Researcher: The target is an anti-sigma regulatory factor from a Marinimicrobia bacterium.

Target sequence: MVSNNFPKGTEVDLKIPMVPDMELAAAKTAEAMAEYAHFSDDEIEEIKMAIIETCINAFEHSESMDRNVYITFHVDKKKMVVQIMDKGKGFVKKDVETPDIAKKIHAEYKRGWGMQLIESLMDEVDIQSGDDGTVVSLTKFI

Starting minibinder: DEIIRDMLLAIMSRMKEYYRKENGGDEEAAEIEFEKFLQLLRRKLRKMGFSDDFINEVIREFKDQ

A model of the two together, with the target as the first chain:
Amino acid sequence: MVSNNFPKGTEVDLKIPMVPDMELAAAKTAEAMAEYAHFSDDEIEEIKMAIIETCINAFEHSESMDRNVYITFHVDKKKMVVQIMDKGKGFVKKDVETPDIAKKIHAEYKRGWGMQLIESLMDEVDIQSGDDGTVVSLTKFI
Amino acid sequence: DEIIRDMLLAIMSRMKEYYRKENGGDEEAAEIEFEKFLQLLRRKLRKMGFSDDFINEVIREFKDQ
């Protein structure tokens, strides 16, 4: 069914451990791809800042057992999308609380000023949380 | 108020460290990049509705550390 008649963008996958300075690898990857896509210098710094803050938030607050952040960078003619995922806990002691409660607390924290700043840097921000973890999708249109 | 200030101070600290590492110890280049970042941050904070007095106070507090 699928053929080369449909436009496809460039995709890069990155897996980084939740340790200091690994967020810099994500920021450098985003910089290279955003330069390739001809984003302005200001837009590139906005993307880098948003990615760094999102990664640090995952490093400091994730309950993930595998202690990795999985990042997917998508660039096409219209936009750049960065998806930053951590694999949350499915059934550790904190799972005594329902996923809805944990998601609600996380969403309230993210809706604070930190999330408002990230939303000011990117054109779209989406957060999906569930038993399998959290995915933050950051979009900037070209 | 204090939560917002602490968050902004932490963000400025992380970005300053980022530019220091990116520039490989060239402190002048890192400072130039950080000042450009601060100009961007000021614009974003104004757009979010923060007063110039608040923005200037937080940035001054960061630089006085």

Modeller: Every structure and effect on binding here is a computational prediction, not a measurement.

Researcher: With the starting design as the reference, does R14->T improve binding, or is it a liability?

Modeller: It's a predicted liability. Binder R14, on helix 1, forms a salt bridge with target E53 and rests against I56. Threonine may be too short to reach them, but the mutant has no reliable pose to check.

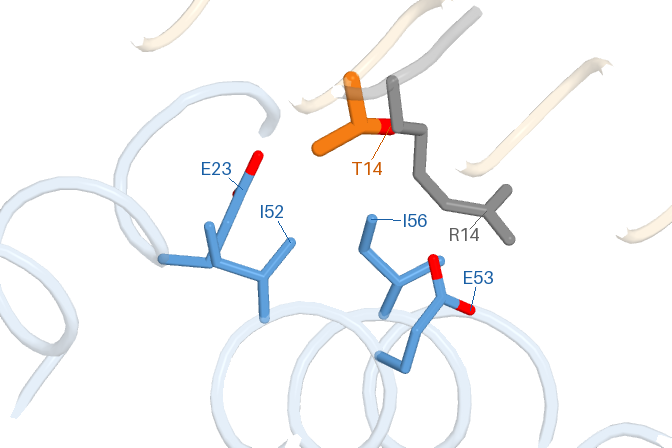
R14->T near target I52, E53 and I56, with the old side chain gray, the new one orange and target residues blue. Throughout, dashed lines are the polar contacts of just the one model drawn; the text follows the consensus of the predictions, so the two can differ.

Researcher: How would you characterise K21->I/L41->R?

Modeller: Very unfavourable for predicted binding. The mutant cannot be placed confidently. Isoleucine cannot keep binder K21's salt bridge to target D21, and arginine would bring charge near the target's hydrophobic M49 and L117. Either could hurt.

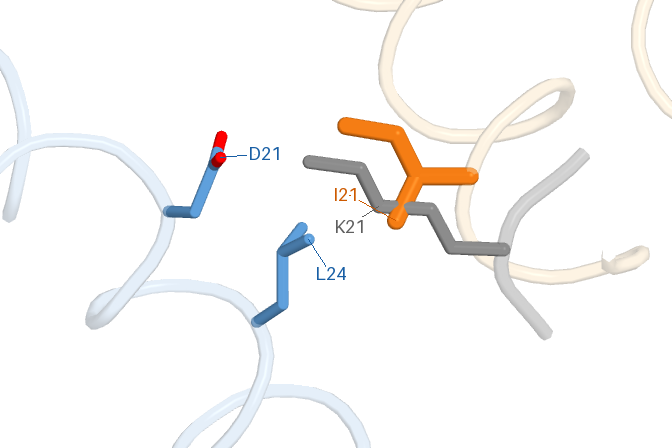
K21->I beside target D21 and L24.

Researcher: Is Y19->N/K44->E better, worse or a tie?

Modeller: Far worse, by prediction. Binder Y19 hydrogen-bonds to target E45, while binder K44 pairs with target E46 and bonds to the S120 backbone. The new arrangement is uncertain, but asparagine may fall short, and glutamate would face another acid.

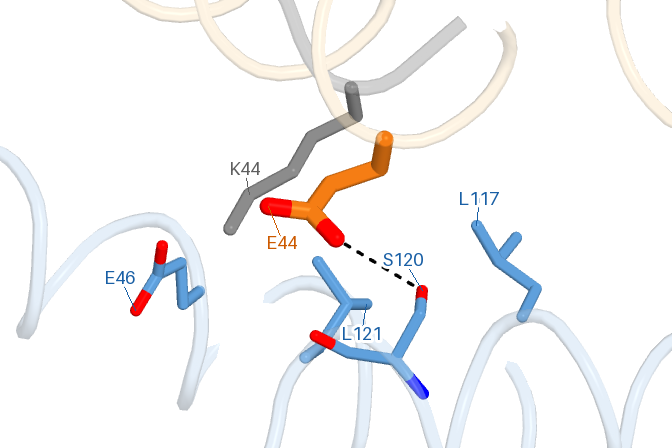
K44->E near target E46, S120 and L121.

Researcher: Which way does binding move with I4->A/E33->I?

Modeller: It's predicted to stay flat, so the reference stands. Alanine still touches target W113, and binder position 33 has no steady contact either way. Binder Y19 loses its packing against target E45 without evident cost.

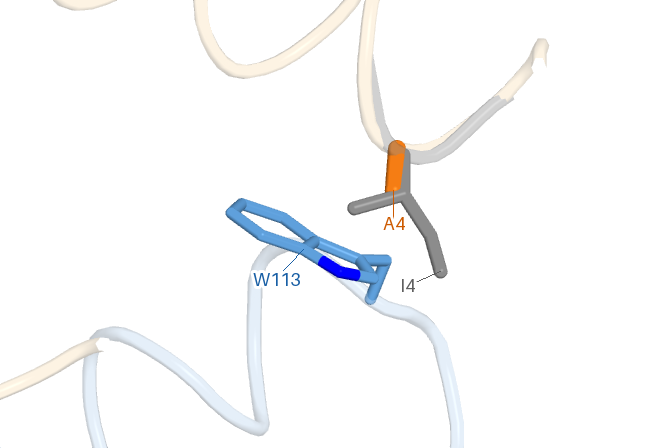
I4->A beside target W113.

Researcher: Would I11->M/R14->Q/R43->M bind any differently from the reference?

Modeller: Yes, much more weakly in the prediction. The changes remove salt bridges to target E53 and D42 and alter the side chain lying on target M49. Without a trustworthy pose, the blame cannot be divided.

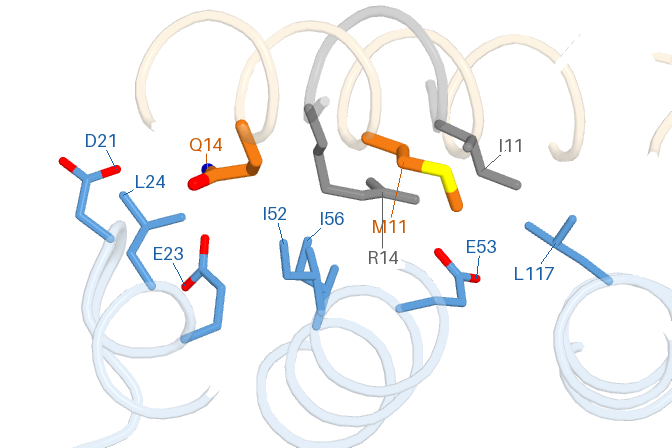
I11->M/R14->Q near target I52, E53, I56 and L117.

Researcher: Imagine changing only K44->H. How does affinity compare?

Modeller: Predicted affinity is far higher, and this becomes the reference. On helix 2, histidine replaces the salt bridge to target E46 with a hydrogen bond. It keeps the bond to the target's S120 backbone, adds one to that serine's side chain, and still nestles against L121. A compact ring bonding to both partners seems to suit this site.

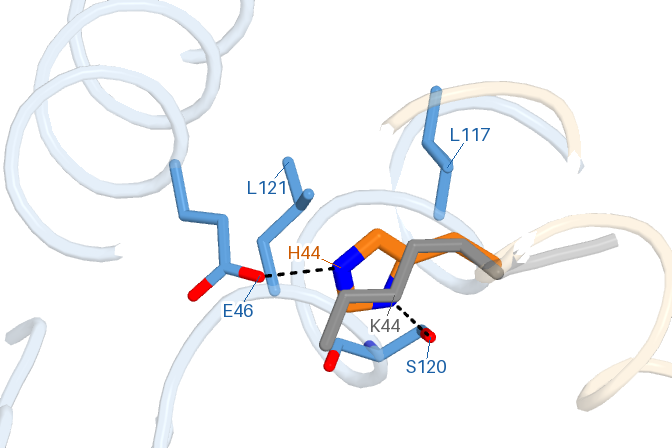
K44->H among target E46, L117, S120 and L121.

Researcher: Is H44->R an improvement or a liability?

Modeller: A severe predicted liability, so histidine stays. Arginine restores the salt bridge to target E46, but loses the S120 side-chain bond and L121 packing, and approaches the target's positive K140. Fit apparently matters more than charge pairing.

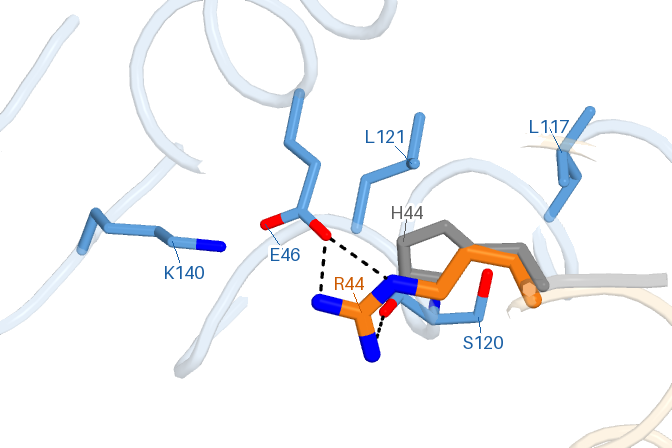
H44->R near target E46, S120, L121 and K140.

Researcher: Characterise the effect of E17->H/E31->Q.

Modeller: Favourable: modelled binding improves, and both changes carry forward. Binder H17 hydrogen-bonds to target D21, where glutamate had no steady contact, while binder position 31 stays unengaged. Binder K21 regains target L24, though binder Y18 loses its bond to target K48. Replacing an acid near an aspartate plausibly helps, but neither change is tested alone.

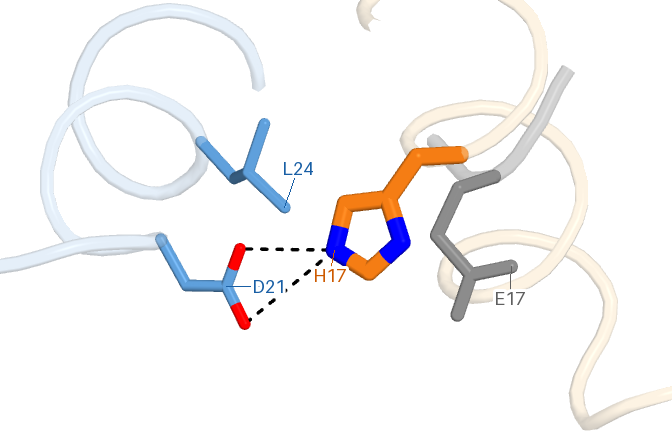
E17->H beside target D21 and L24.

Researcher: Tag I3->M/L40->G/F50->L as better, worse or a tie.

Modeller: Worse, as computed. Binder position 3 keeps target Y109 but loses H106 and K110. Glycine gives up leucine's packing across target D42, E45 and E46, and binder L50, in the loop, only grazes target W113. New contacts elsewhere apparently fail to compensate.

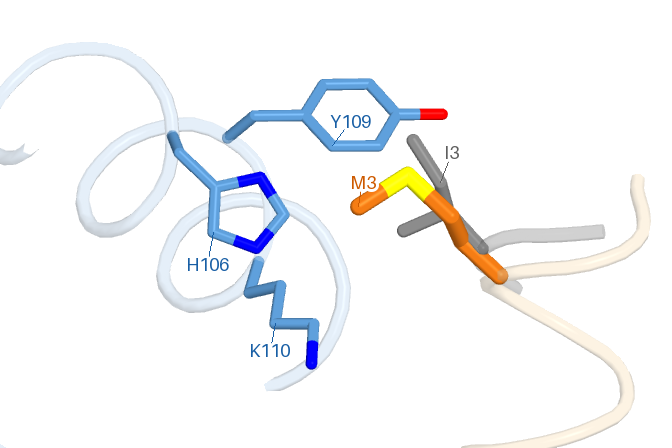
I3->M near target H106, Y109 and K110.

Researcher: In which direction does I4->V/E22->D move binding?

Modeller: Nowhere, by prediction, so neither is kept. Valine still meets target W113. Aspartate trades a salt bridge with target K48 for one with K28, while remaining near the target's acidic E31, which looks like an even exchange.

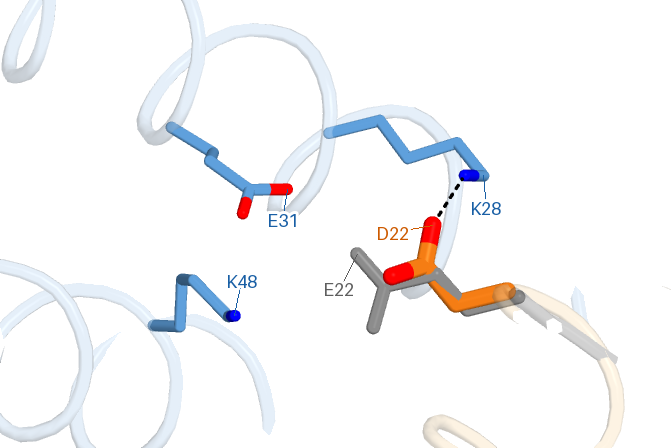
E22->D near target K28, E31 and K48.

Researcher: Would I4->A/M7->G/L8->I/A30->I make the binder hold on any differently?

Modeller: Yes, more strongly in the model, and it becomes the reference. Packing around target W113 shifts: binder A4 keeps contact and I8 joins in, while G7 and F50 now only brush it. Binder I30 makes no steady contact. With several contacts lost, the structure doesn't clearly explain the gain.

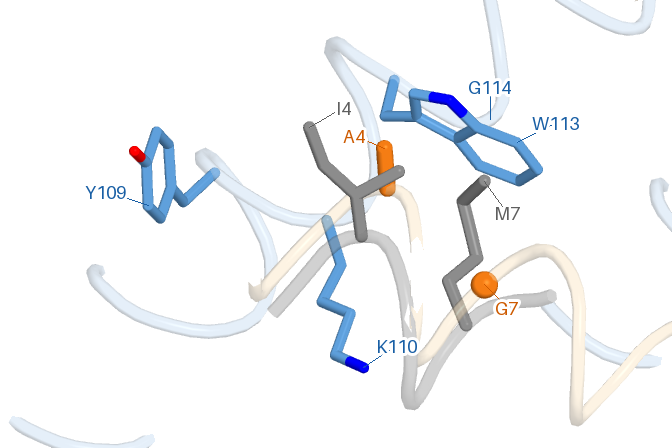
I4->A/M7->G near target W113 and G114.

Researcher: Suppose the only difference is E22->W/L40->K. How does affinity compare?

Modeller: Predicted affinity is far lower. Tryptophan leans on target K28, and lysine pairs with target D42 but leaves E46. Binder Y18 and Y19 lose packing on target A27 and E45, respectively. Those losses may outweigh the new salt bridge.

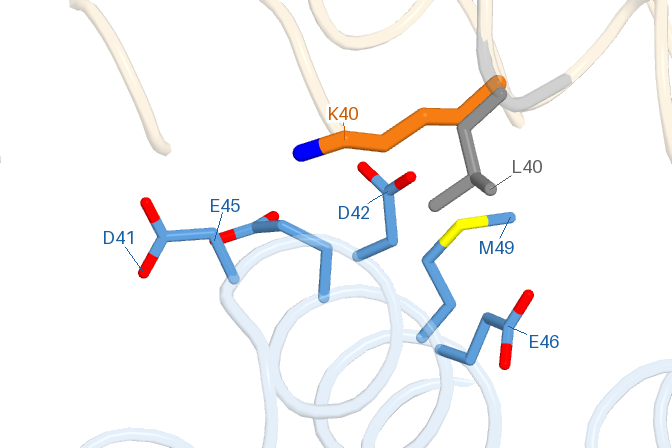
L40->K beside target D42, E45 and E46.

Researcher: Does R14->L/R43->Q help or hinder binding?

Modeller: Neither; it's predicted to be neutral, and the reference holds. Salt bridges to target E53 and D42 disappear, but leucine lies against target I52 and I56. That suggests hydrophobic contact can stand in for charge at binder position 14, given more reach than threonine offers.

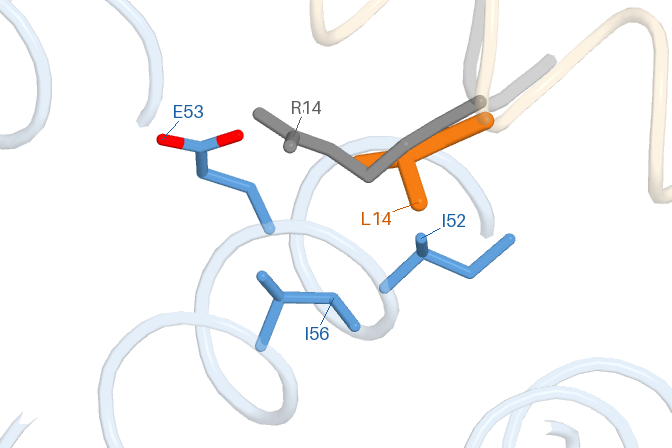
R14->L beside target I52, E53 and I56.

Researcher: Describe the effect of A4->M/G7->M/I11->H/F37->M.

Modeller: Neutral: computed binding is essentially unaltered, and none is kept. Binder M4 and M7 touch target W113, and binder M37 keeps contact with target M49. Histidine adds a hydrogen bond to target E53 and reaches L117. Extra contacts need not bring a gain.

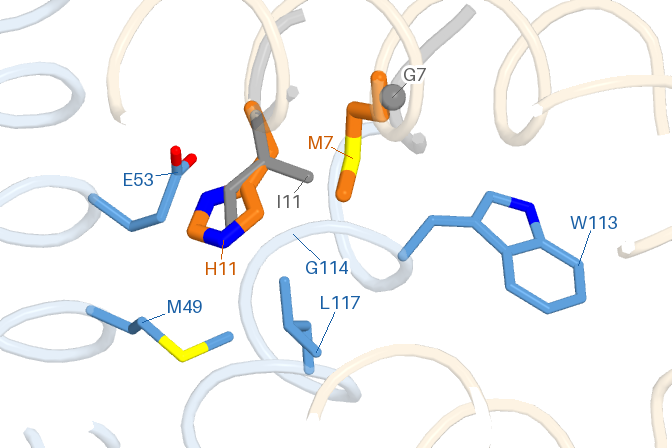
G7->M/I11->H near target M49, E53, W113 and L117.

Researcher: Better, worse or a tie for R14->M/H44->S?

Modeller: Much worse in the prediction. Methionine keeps target I56 but loses the E53 salt bridge. Serine loses histidine's bonds to target E46 and S120 and scarcely reaches the surface. Since leucine is tolerated at binder position 14, serine is the likelier cause.

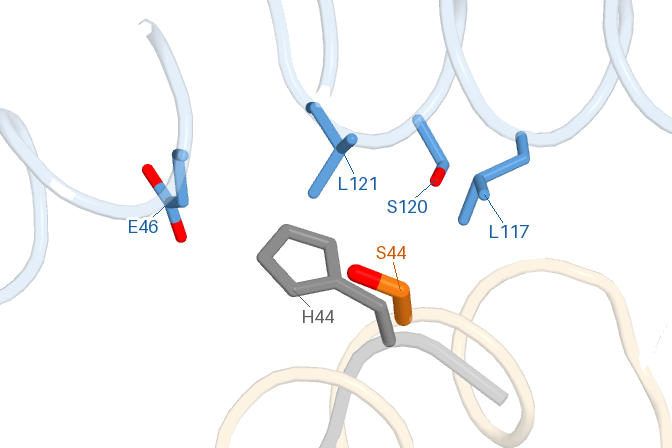
H44->S near target E46, L117, S120 and L121.

Researcher: Where does binding go with I11->M/L41->F/F50->Y?

Modeller: Upward, as modelled, making this the reference. Binder M11 keeps target M49 and E53 and extends to L117. Binder F41 settles against target M49 and L117, where leucine only skimmed M49, and binder Y50 hydrogen-bonds to target W113. Fuller coverage of this hydrophobic patch probably helps, though no single change can be credited.

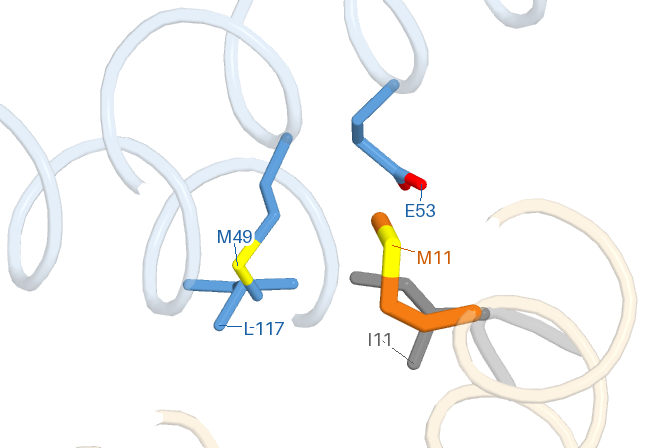
I11->M beside target M49, E53 and L117.

Researcher: Would R14->I/R43->Q/K47->A bind differently from that reference?

Modeller: No, predicted binding is about the same, so the reference stays. Isoleucine retains target I52 and I56 while the salt bridges to target E53 and D42 go, again suggesting they are dispensable. Binder position 47 hardly touches target S120 either way.

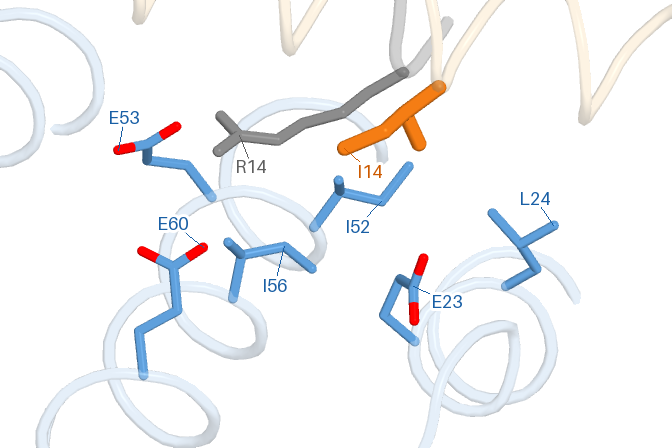
R14->I near target I52, E53 and I56.

Researcher: Picture the reference with M11->Y/E22->D/H44->Y. What happens to affinity?

Modeller: It's expected to be far lower. Binder Y11 adds a bond to the target's M49 backbone, and binder D22 pairs with target K28. However, binder Y44 bonds to target E46 but no longer to S120, and binder Y18 loses target K28 and E31. The missing serine bonds are a plausible cause, though not an isolated one.

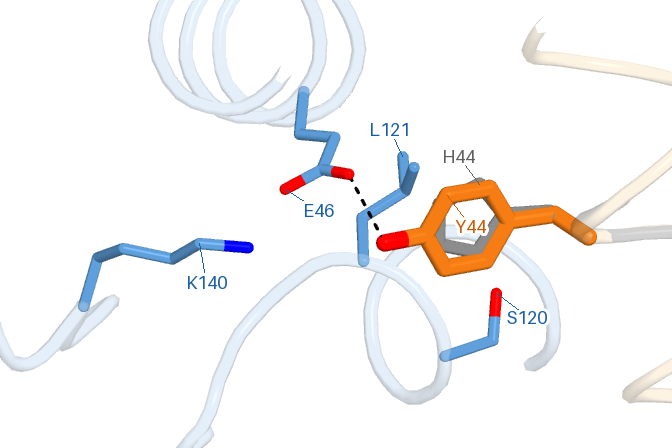
H44->Y near target E46, S120 and L121.

Researcher: Does L40->V/R43->L/H44->F improve binding, or is it a liability?

Modeller: It's a large predicted liability. Valine loses target E46, and leucine drops the salt bridge to target D42. Phenylalanine sits against target S120 and L121 but cannot make histidine's hydrogen bonds. A ring alone seems insufficient, though the other changes may contribute.

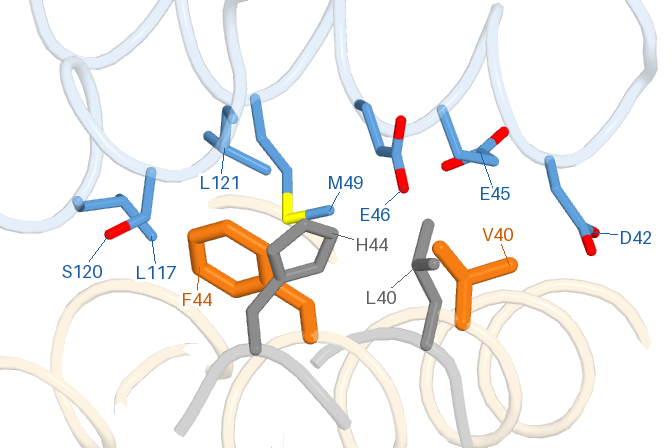
L40->V/H44->F near target D42, E45, E46, S120 and L121.

Researcher: Which design is best overall?

Modeller: The one carrying I4->A/M7->G/L8->I/I11->M/E17->H/A30->I/E31->Q/L41->F/K44->H/F50->Y, predicted to bind far better than the start.

Final sequence: DEIARDGILAMMSRMKHYYRKENGGDEEAIQIEFEKFLQLFRRHLRKMGYSDDFINEVIREFKDQ

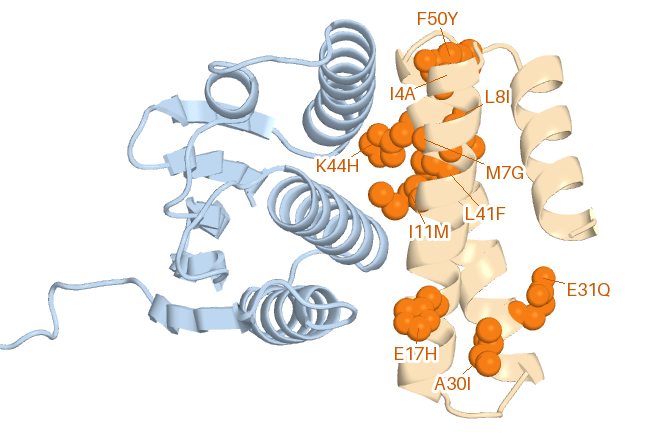
The final complex, with the target pale blue, the binder pale orange and side chains that differ from the start as orange spheres.

Researcher: What does this target want from a binder?

Modeller: Most clearly, the predictions favour histidine at binder position 44, hydrogen-bonding to target E46 and S120. Lysine and arginine do far worse there, as do combined mutants carrying glutamate, serine, tyrosine or phenylalanine.

They also favour hydrophobic cover over target M49, W113 and L117, supplied by binder residues including I8, M11, F37, F41 and M48. Around that patch, binder H17, Y18, Y19 and Y50 offer hydrogen bonds to target D21, E31, E45 and W113, respectively. These preferences rest on modelled contacts and grouped changes, so they are less certain.

Binder position 14 appears to need enough reach for target I52 and I56, charged or not, while position 4 accepts various nonpolar side chains and the salt bridge from position 43 looks optional. The predictions argue against threonine at binder position 14 and, more tentatively, against shrinking binder L40 or putting positive charge at positions 40 and 41.